The target is an IS110 family transposase from a Saprospiraceae bacterium, and the stretch shown may be only one domain of it.

Target sequence: MGAEQNLKEWKPLGNFFYDLRILTRQHEVLQKNITSEKNRLHAAETAARQVKIELTQIKQLITFLKKQLAIIEVEIHKMIETNPTYKDKFARVCKLHGIATLSAATIIAETGGFELFENYKQVVSYAGYDVVENQSGKTSRQN

The binder is a nanobody, and both chains are numbered straight through from the first residue shown, not by an antibody scheme.

Starting nanobody sequence: EVQLVESGGGVVQPGGSLRLSCVASRIGYRLDYVAWYRQTPGNQRDWLATIVPVDVTAYADSVKGRFTVSRDNAKNTVYLQMNSLRPEDTALYYCRDTEYFYWGQGTLVTVSS

In silico complex, binder last:
Amino acid sequence: MGAEQNLKEWKPLGNFFYDLRILTRQHEVLQKNITSEKNRLHAAETAARQVKIELTQIKQLITFLKKQLAIIEVEIHKMIETNPTYKDKFARVCKLHGIATLSAATIIAETGGFELFENYKQVVSYAGYDVVENQSGKTSRQN
Amino acid sequence: EVQLVESGGGVVQPGGSLRLSCVASRIGYRLDYVAWYRQTPGNQRDWLATIVPVDVTAYADSVKGRFTVSRDNAKNTVYLQMNSLRPEDTALYYCRDTEYFYWGQGTLVTVSS
């Protein structure tokens, strides 16, 4: 009875995807905030009258938000690169679909795993030829 | 396609230092998201450090405080400065582009008296 109980109590996939979702959602929030502050800066710079302290504070806030964004990016990369179960799956998804690691991380975190990519891969492979085959600088000569 | 090239490996005594370099084979290719790994025979590659744009870094606990990853934008080169080296740091060291998942060939570091 104890061996069966132990197997049913574990959900190891939940912790990785749960944490990844938090990080990718934080990344999205920071990106939106940066965009909002850049729009505010543009409006302030094109106004009939500029007030120096307002411009300075907006620029400083943008710099701070970009630093926070980079911190989240390094944590997402670290989380993927240190996970032996998922590291290679992420690499394969990114290569097959021609997307950046952060884009793949967001989709996988929101969909709860790689299942969407399994179905999407089947459809994309059937319907057309992927970005990998169309990459410039075919590597046969460098191999 | 892009190849990453590591250099700077060699033999050093315990307590010594080495600086490894990582460059891309193609002129104009930006090394924005780079990680360092090491591998001993029969084992998986272990992550050591990552650097992302604006030079934000993260480190494995095993090397924190001894290793420093950095970038020289003018030379488009990523470095791994390794200080206070120990015999257990003996390994093949790799850099990896984590945006497009390119690996280098590795550079051997041997720490021995």

Every structure and every effect on binding described here is computed by a prediction model; none has been measured, so treat them all as reasoned guesses.

If T98K is introduced into the starting nanobody, predicted binding to the target weakens by a large margin. Thr98 sits in CDR3, where its side chain hydrogen-bonds to the target's His77 and packs against Glu81, while its backbone hydrogen-bonds to Thr101. With lysine there, the model settles on no reliable placement, so there are no new contacts to read. A plausible reason is that a long, charged side chain doesn't suit a spot filled by a small one. The starting nanobody remains the working design.

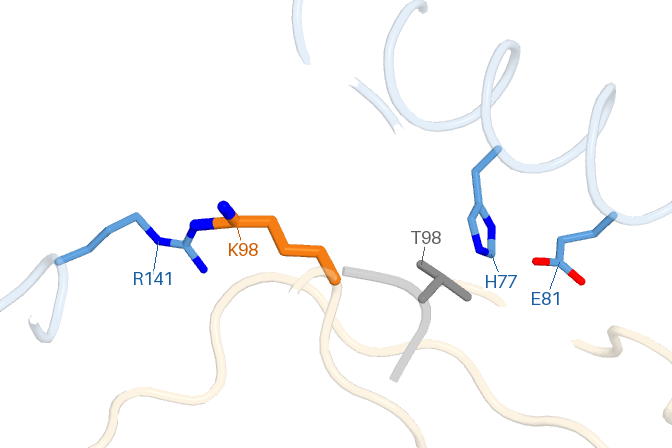
Close-up of T98K, with the old side chain in gray, the new one in orange and the target's His77, Glu81 and Arg141 in blue. Dashes in these pictures mark polar contacts in a single prediction; the description keeps to bonds found in a majority of the models.

As for T98I on the same nanobody, it is predicted to bind the target far more tightly. Isoleucine gives up the side-chain hydrogen bond to the target's His77 but packs against that residue, and the backbone bond to Thr101 stays. The binder also shifts on the target: its Gln44 now hydrogen-bonds to Asp88 and its Thr50 to His77, while Tyr33 no longer packs on His77. The gain probably owes something to isoleucine's greater nonpolar surface, though the shift makes its share hard to judge. This mutant becomes the working design.

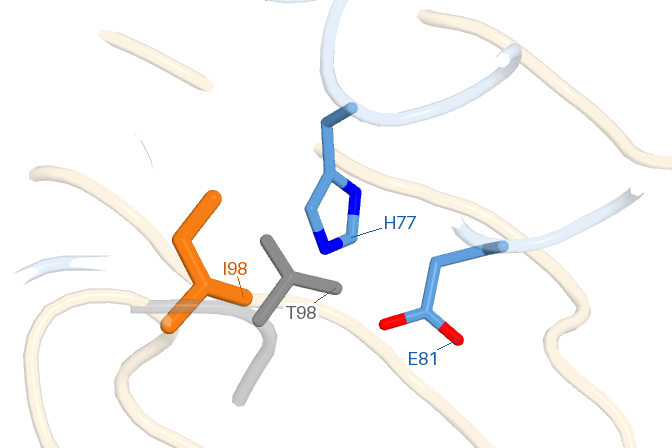
Close-up of T98I beside the target's His77 and Glu81.

Per the model, Y29R probably does not alter affinity for the target. Tyr29, in CDR1, hydrogen-bonds to the target's Arg141. The arginine that replaces it holds no lasting contact, which fits two positive charges having little reason to pair. The backbone hydrogen bond from the binder's Ile98 to Thr101 drops out too, yet the prediction hardly moves, so neither contact seems to count for much here. The mutation is not kept.

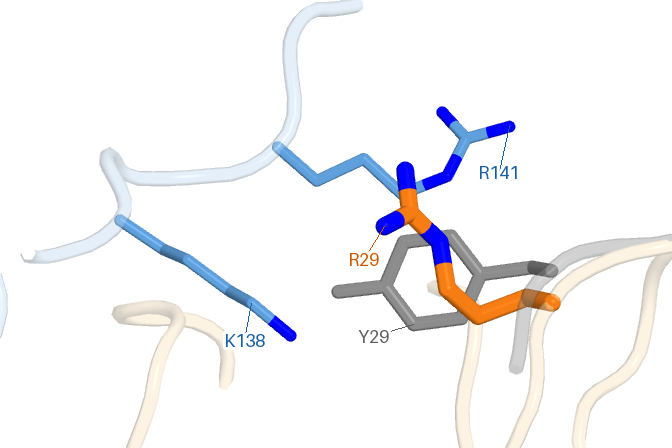
Close-up of Y29R near the target's Lys138 and Arg141.

Under V54L, the interface with the target is expected to become stronger. Val54 lies in CDR2 and packs on the target's Lys67. Leucine, one carbon longer, packs on both Lys66 and Lys67. The likely benefit is the extra nonpolar surface laid along the aliphatic parts of those lysine side chains. V54L joins T98I in the working design.

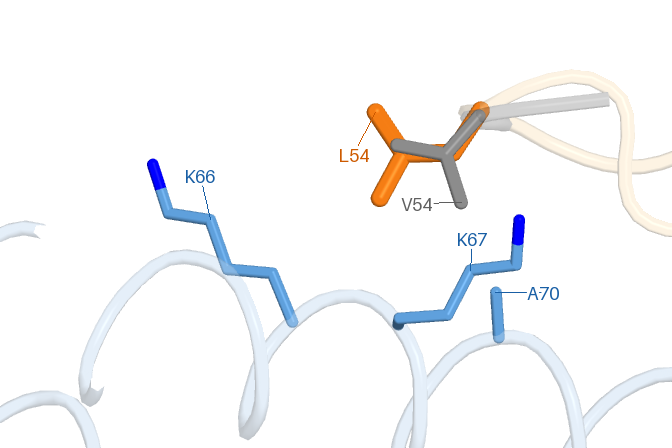
Close-up of V54L with the target's Lys66, Lys67 and Ala70.

Next comes the I98T mutant, which puts threonine back at position 98: a large predicted regression from the working design. Isoleucine's packing on the target's His77 and its backbone hydrogen bond to Thr101 both fade to glancing contact. The binder's Lys64 also ends up near the target's Lys78, a pairing of like charges. Threonine is smaller and more polar than isoleucine, which probably costs it nonpolar contact with His77. Ile98 stays.

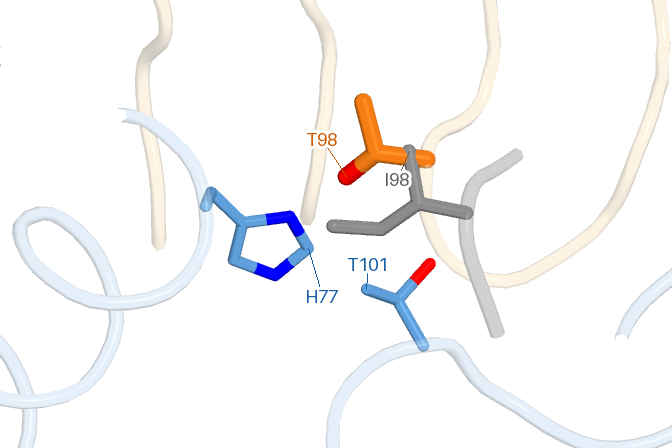
Close-up of I98T with the target's His77 and Thr101.

The effect of Y100R on predicted binding is neutral. Tyr100, in CDR3, packs on the target's Lys138, and the arginine put in its place keeps no steady hold on the target. Repulsion between arginine and lysine may explain the lost contact, but losing it changes little, so Tyr100 appears to add little to the modelled binding. The working design keeps its tyrosine.

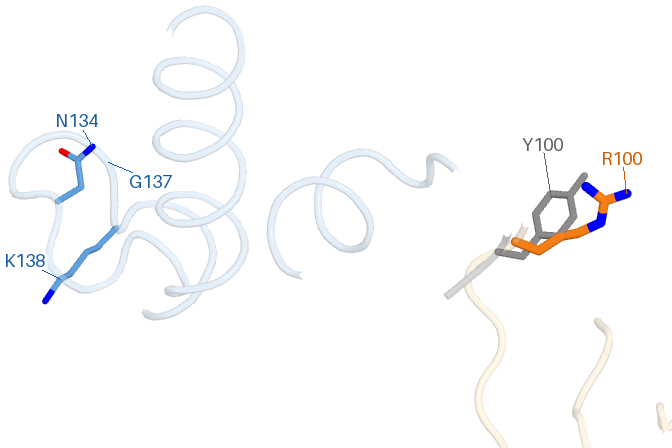
Close-up of Y100R with the target's Asn134, Gly137 and Lys138.

If L54K is introduced into the working design, predicted binding to the target weakens greatly. Leu54 is the CDR2 residue packed on the target's Lys66 and Lys67. For the lysine version the model finds no placement it trusts, so the new contacts can't be described. The probable problem is charge: a third positive group is brought up to two that are already there. Leu54 is retained.

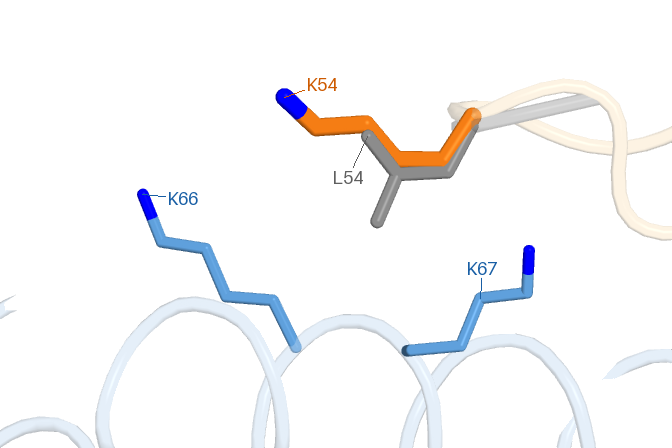
Close-up of L54K, laid onto the earlier design's pose, with the target's Lys66 and Lys67.

The double mutant R30Y and F101Q is predicted to bind the target more tightly than the working design. In CDR1, Arg30 only grazes the target's Lys138, whereas Tyr30 packs on Arg141 and hydrogen-bonds to it. In CDR3, Phe101 packs on Ala91, Cys94 and Lys95; Gln101 keeps the packing on Cys94 and adds side-chain hydrogen bonds to Thr101 and to the backbone of Ile99. Glutamine's polar side chain can form such bonds where phenylalanine's cannot, a likely advantage, but the two mutations arrive together and their shares can't be separated. Both go into the working design.

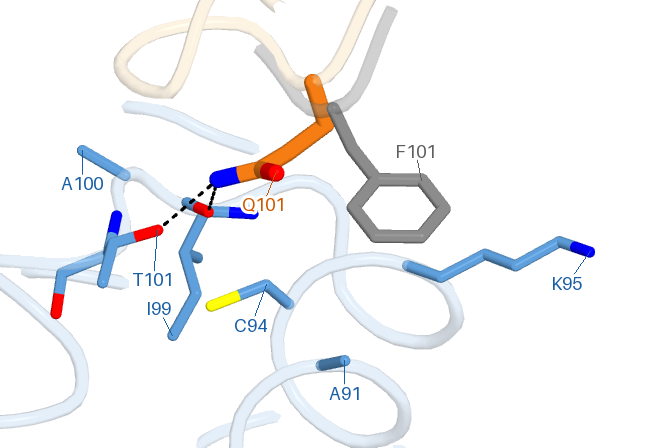
Close-up of F101Q with the target's Ala91, Cys94, Lys95, Ile99, Ala100 and Thr101.

Per the model, Q101M probably lowers affinity for the target. Methionine still packs on the target's Cys94, but both hydrogen bonds made by the glutamine side chain, to Thr101 and to the backbone of Ile99, are gone. So is the backbone bond from the binder's Ile98 to Thr101. Methionine is close to glutamine in size but can't replace its polar amide, which probably accounts for the loss. Gln101 stays in place.

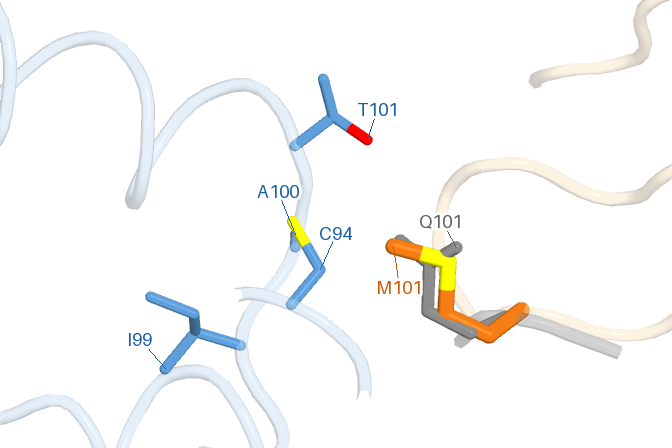
Close-up of Q101M with the target's Cys94, Ile99, Ala100 and Thr101.

Under R96D, the interface with the target is expected to become much weaker. Arg96, in CDR3, forms a salt bridge with the target's Glu81, and the aspartate mutant has no steady contact there. Some contacts appear elsewhere, including a salt bridge between the binder's Glu99 and the target's Lys138, but they don't make up the difference. Reversing the charge opposite Glu81 most likely swaps attraction for repulsion. The working design keeps Arg96.

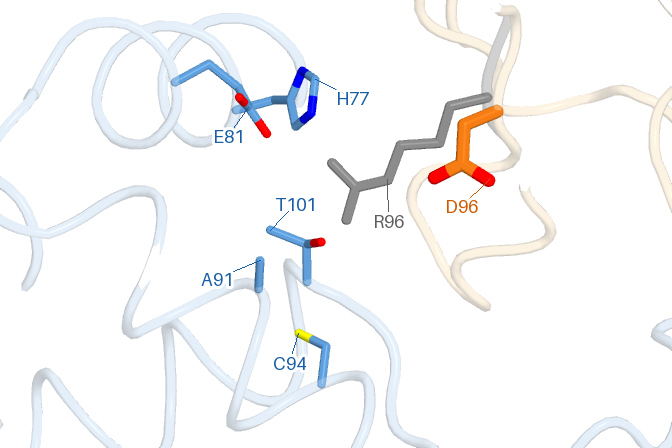
Close-up of R96D with the target's His77, Glu81, Ala91, Cys94 and Thr101.

Next is the T57A mutant: no predicted change from the working design. Thr57, in CDR2, only just reaches the target's Val74, and alanine does the same. With so little contact at stake, trimming the side chain would be expected to matter little. The threonine is left as it is.

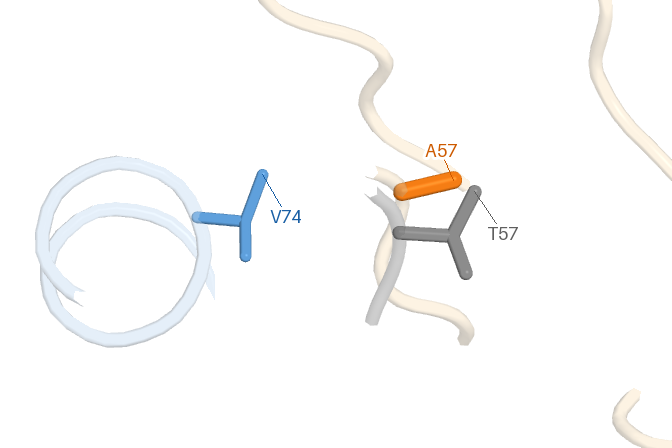
Close-up of T57A with the target's Val74.

The effect of A58I on predicted binding is detrimental. Ala58, at the end of CDR2, packs on the target's Val74 and Lys78. Isoleucine keeps both contacts and adds Glu75, and the binder's Asp61 gains a salt bridge with Lys78. On paper that is a richer interface, so the contacts don't explain the weaker prediction. One possibility is that the larger side chain crowds the site. Ala58 is kept.

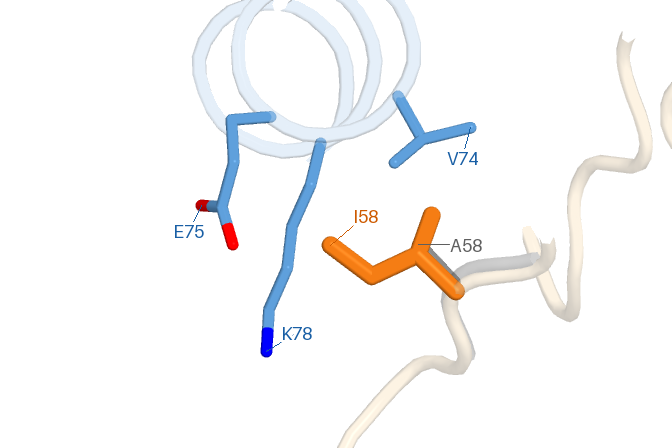
Close-up of A58I with the target's Val74, Glu75 and Lys78.

If L54Q and V56F are introduced together, predicted binding to the target weakens by a large margin. Both positions are in CDR2. Gln54 holds on to the target's Lys66 but loses Lys67, while Phe56 keeps Lys67, Ala70 and Ile71 but loses the packing on Val74 that Val56 has. A polar side chain replaces a nonpolar one at 54 and a bulky ring replaces a compact side chain at 56; either could be to blame, and this mutant alone can't say which. Neither mutation is adopted.

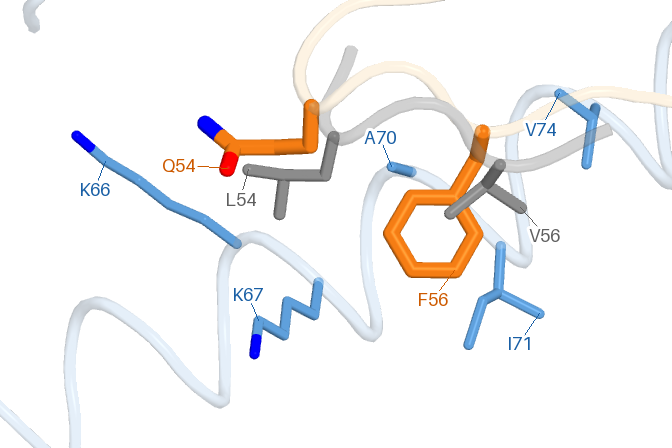
Close-up of L54Q and V56F with the target's Lys66, Lys67, Ala70, Ile71 and Val74.

As for Y100H, this mutant is predicted to bind the target just like the working design. In the current model, Tyr100 of CDR3 has no steady contact with the target, and neither does the histidine. A side chain that isn't engaged has little to lose, which probably explains the flat result. Tyr100 remains.

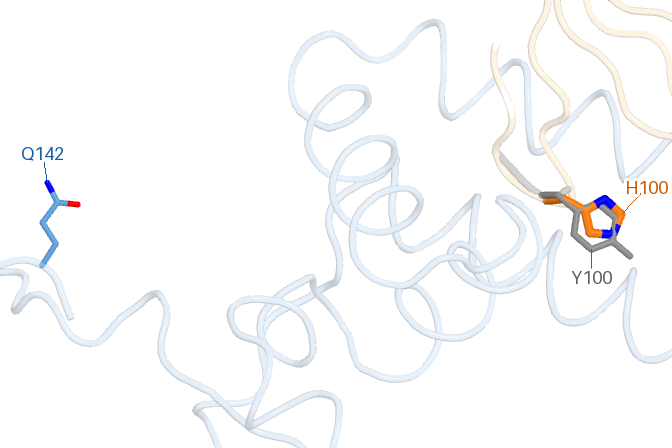
Close-up of Y100H with the target's Gln142.

Per the model, V56F on its own probably lowers affinity for the target, and by a large margin. As in the double mutant, phenylalanine still packs on Lys67, Ala70 and Ile71 of the target but not on Val74. This mutation is therefore enough for a large predicted loss, and how much L54Q adds stays unknown. Phenylalanine is probably too bulky for a place that valine fills compactly. Val56 is kept.

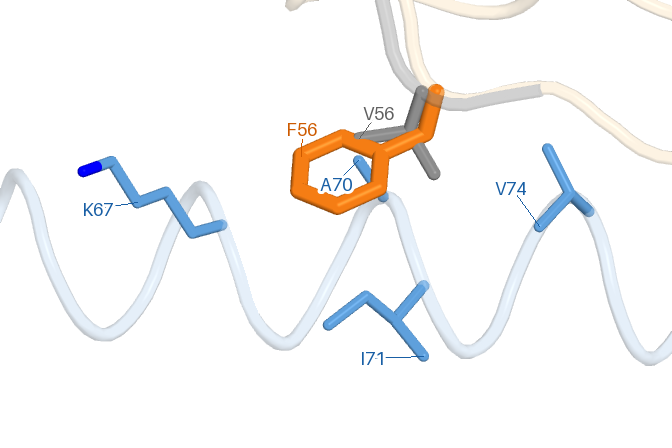
Close-up of V56F with the target's Lys67, Ala70, Ile71 and Val74.

Under Q101P, the interface with the target is expected to become much weaker. Gln101's packing on Cys94 and its two side-chain hydrogen bonds give way to packing on Lys95 alone, and the binder shifts on the target. Proline has no polar side-chain group to replace glutamine's, a likely part of the loss, though the shift may contribute as well. The glutamine stays.

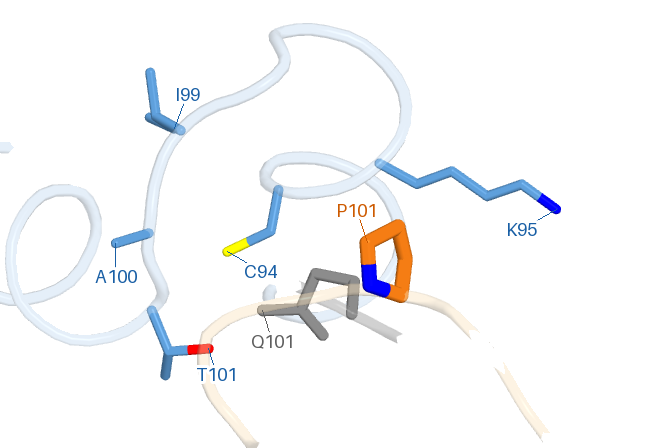
Close-up of Q101P with the target's Cys94, Lys95, Ile99, Ala100 and Thr101.

Next is the Y33S mutant: a large predicted regression from the working design. Tyr33, in CDR1, hydrogen-bonds to the target's Glu73 and packs on both Glu73 and Leu102. Serine makes no steady contact with the target. It still has a hydroxyl, but it is far smaller and has no aromatic ring, so it probably can't span the same gap. Tyr33 is retained.

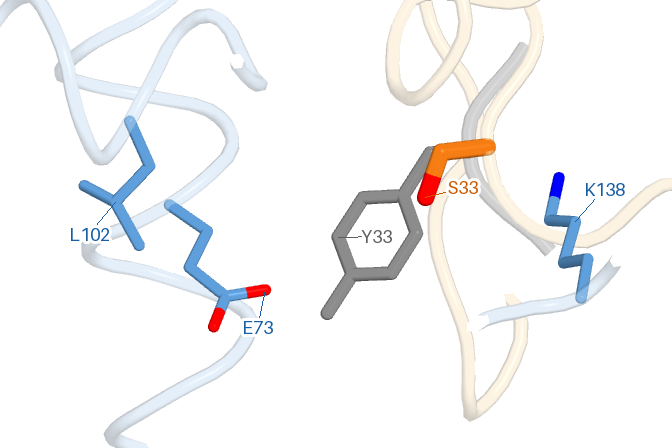
Close-up of Y33S with the target's Glu73, Leu102 and Lys138.

The effect of A58Y on predicted binding is strongly detrimental. Ala58 packs on the target's Val74 and Lys78; with tyrosine there, the model can't place the complex with any confidence, so no replacement contacts can be read. Size is the likely obstacle, in keeping with the weaker prediction for isoleucine at this position. Ala58 stays.

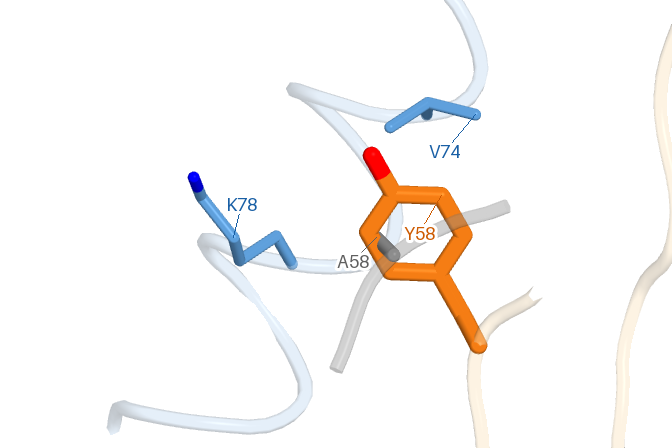
Close-up of A58Y with the target's Val74 and Lys78.

The best design overall is therefore the starting nanobody with R30Y, V54L, T98I and F101Q, and it is predicted to bind far better than the start.

Final nanobody sequence: EVQLVESGGGVVQPGGSLRLSCVASRIGYYLDYVAWYRQTPGNQRDWLATIVPLDVTAYADSVKGRFTVSRDNAKNTVYLQMNSLRPEDTALYYCRDIEYQYWGQGTLVTVSS

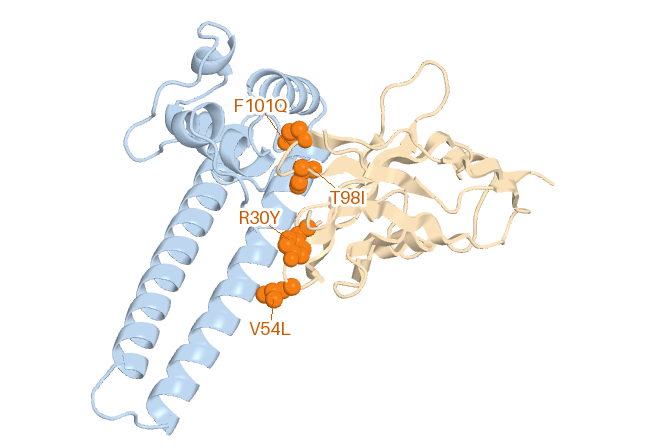
The whole final complex, target in pale blue and binder in pale orange, with the side chains that differ from the start as orange spheres.

What does this target want from a binder? In CDR3, the predictions favor a nonpolar, medium-sized side chain at 98 against the target's His77: isoleucine outranks threonine in both direct comparisons, and lysine does badly. They favor a positive charge at 96 to meet Glu81, where aspartate fails. At 101 they favor glutamine, which can hydrogen-bond around Ile99 and Thr101, over methionine or proline; its edge over phenylalanine is less certain, because that change came together with R30Y. For the same reason, the value of Tyr30 against Arg141 is only suggested.

In CDR1, Tyr33 looks important for reaching Glu73 and Leu102, though serine is the only substitute tried. In CDR2, the predictions favor leucine at 54 along Lys66 and Lys67, and a further positive charge there is best avoided. They favor compact side chains next door: valine at 56 and alanine at 58, with bulkier residues ranking lower at both. Positions 29, 57 and 100 tolerate the few changes tried, so they offer little leverage but some freedom. Tyr37, Trp47, Thr50 and Val52 also touch the target in the final model, but they were never mutated, so their importance remains open.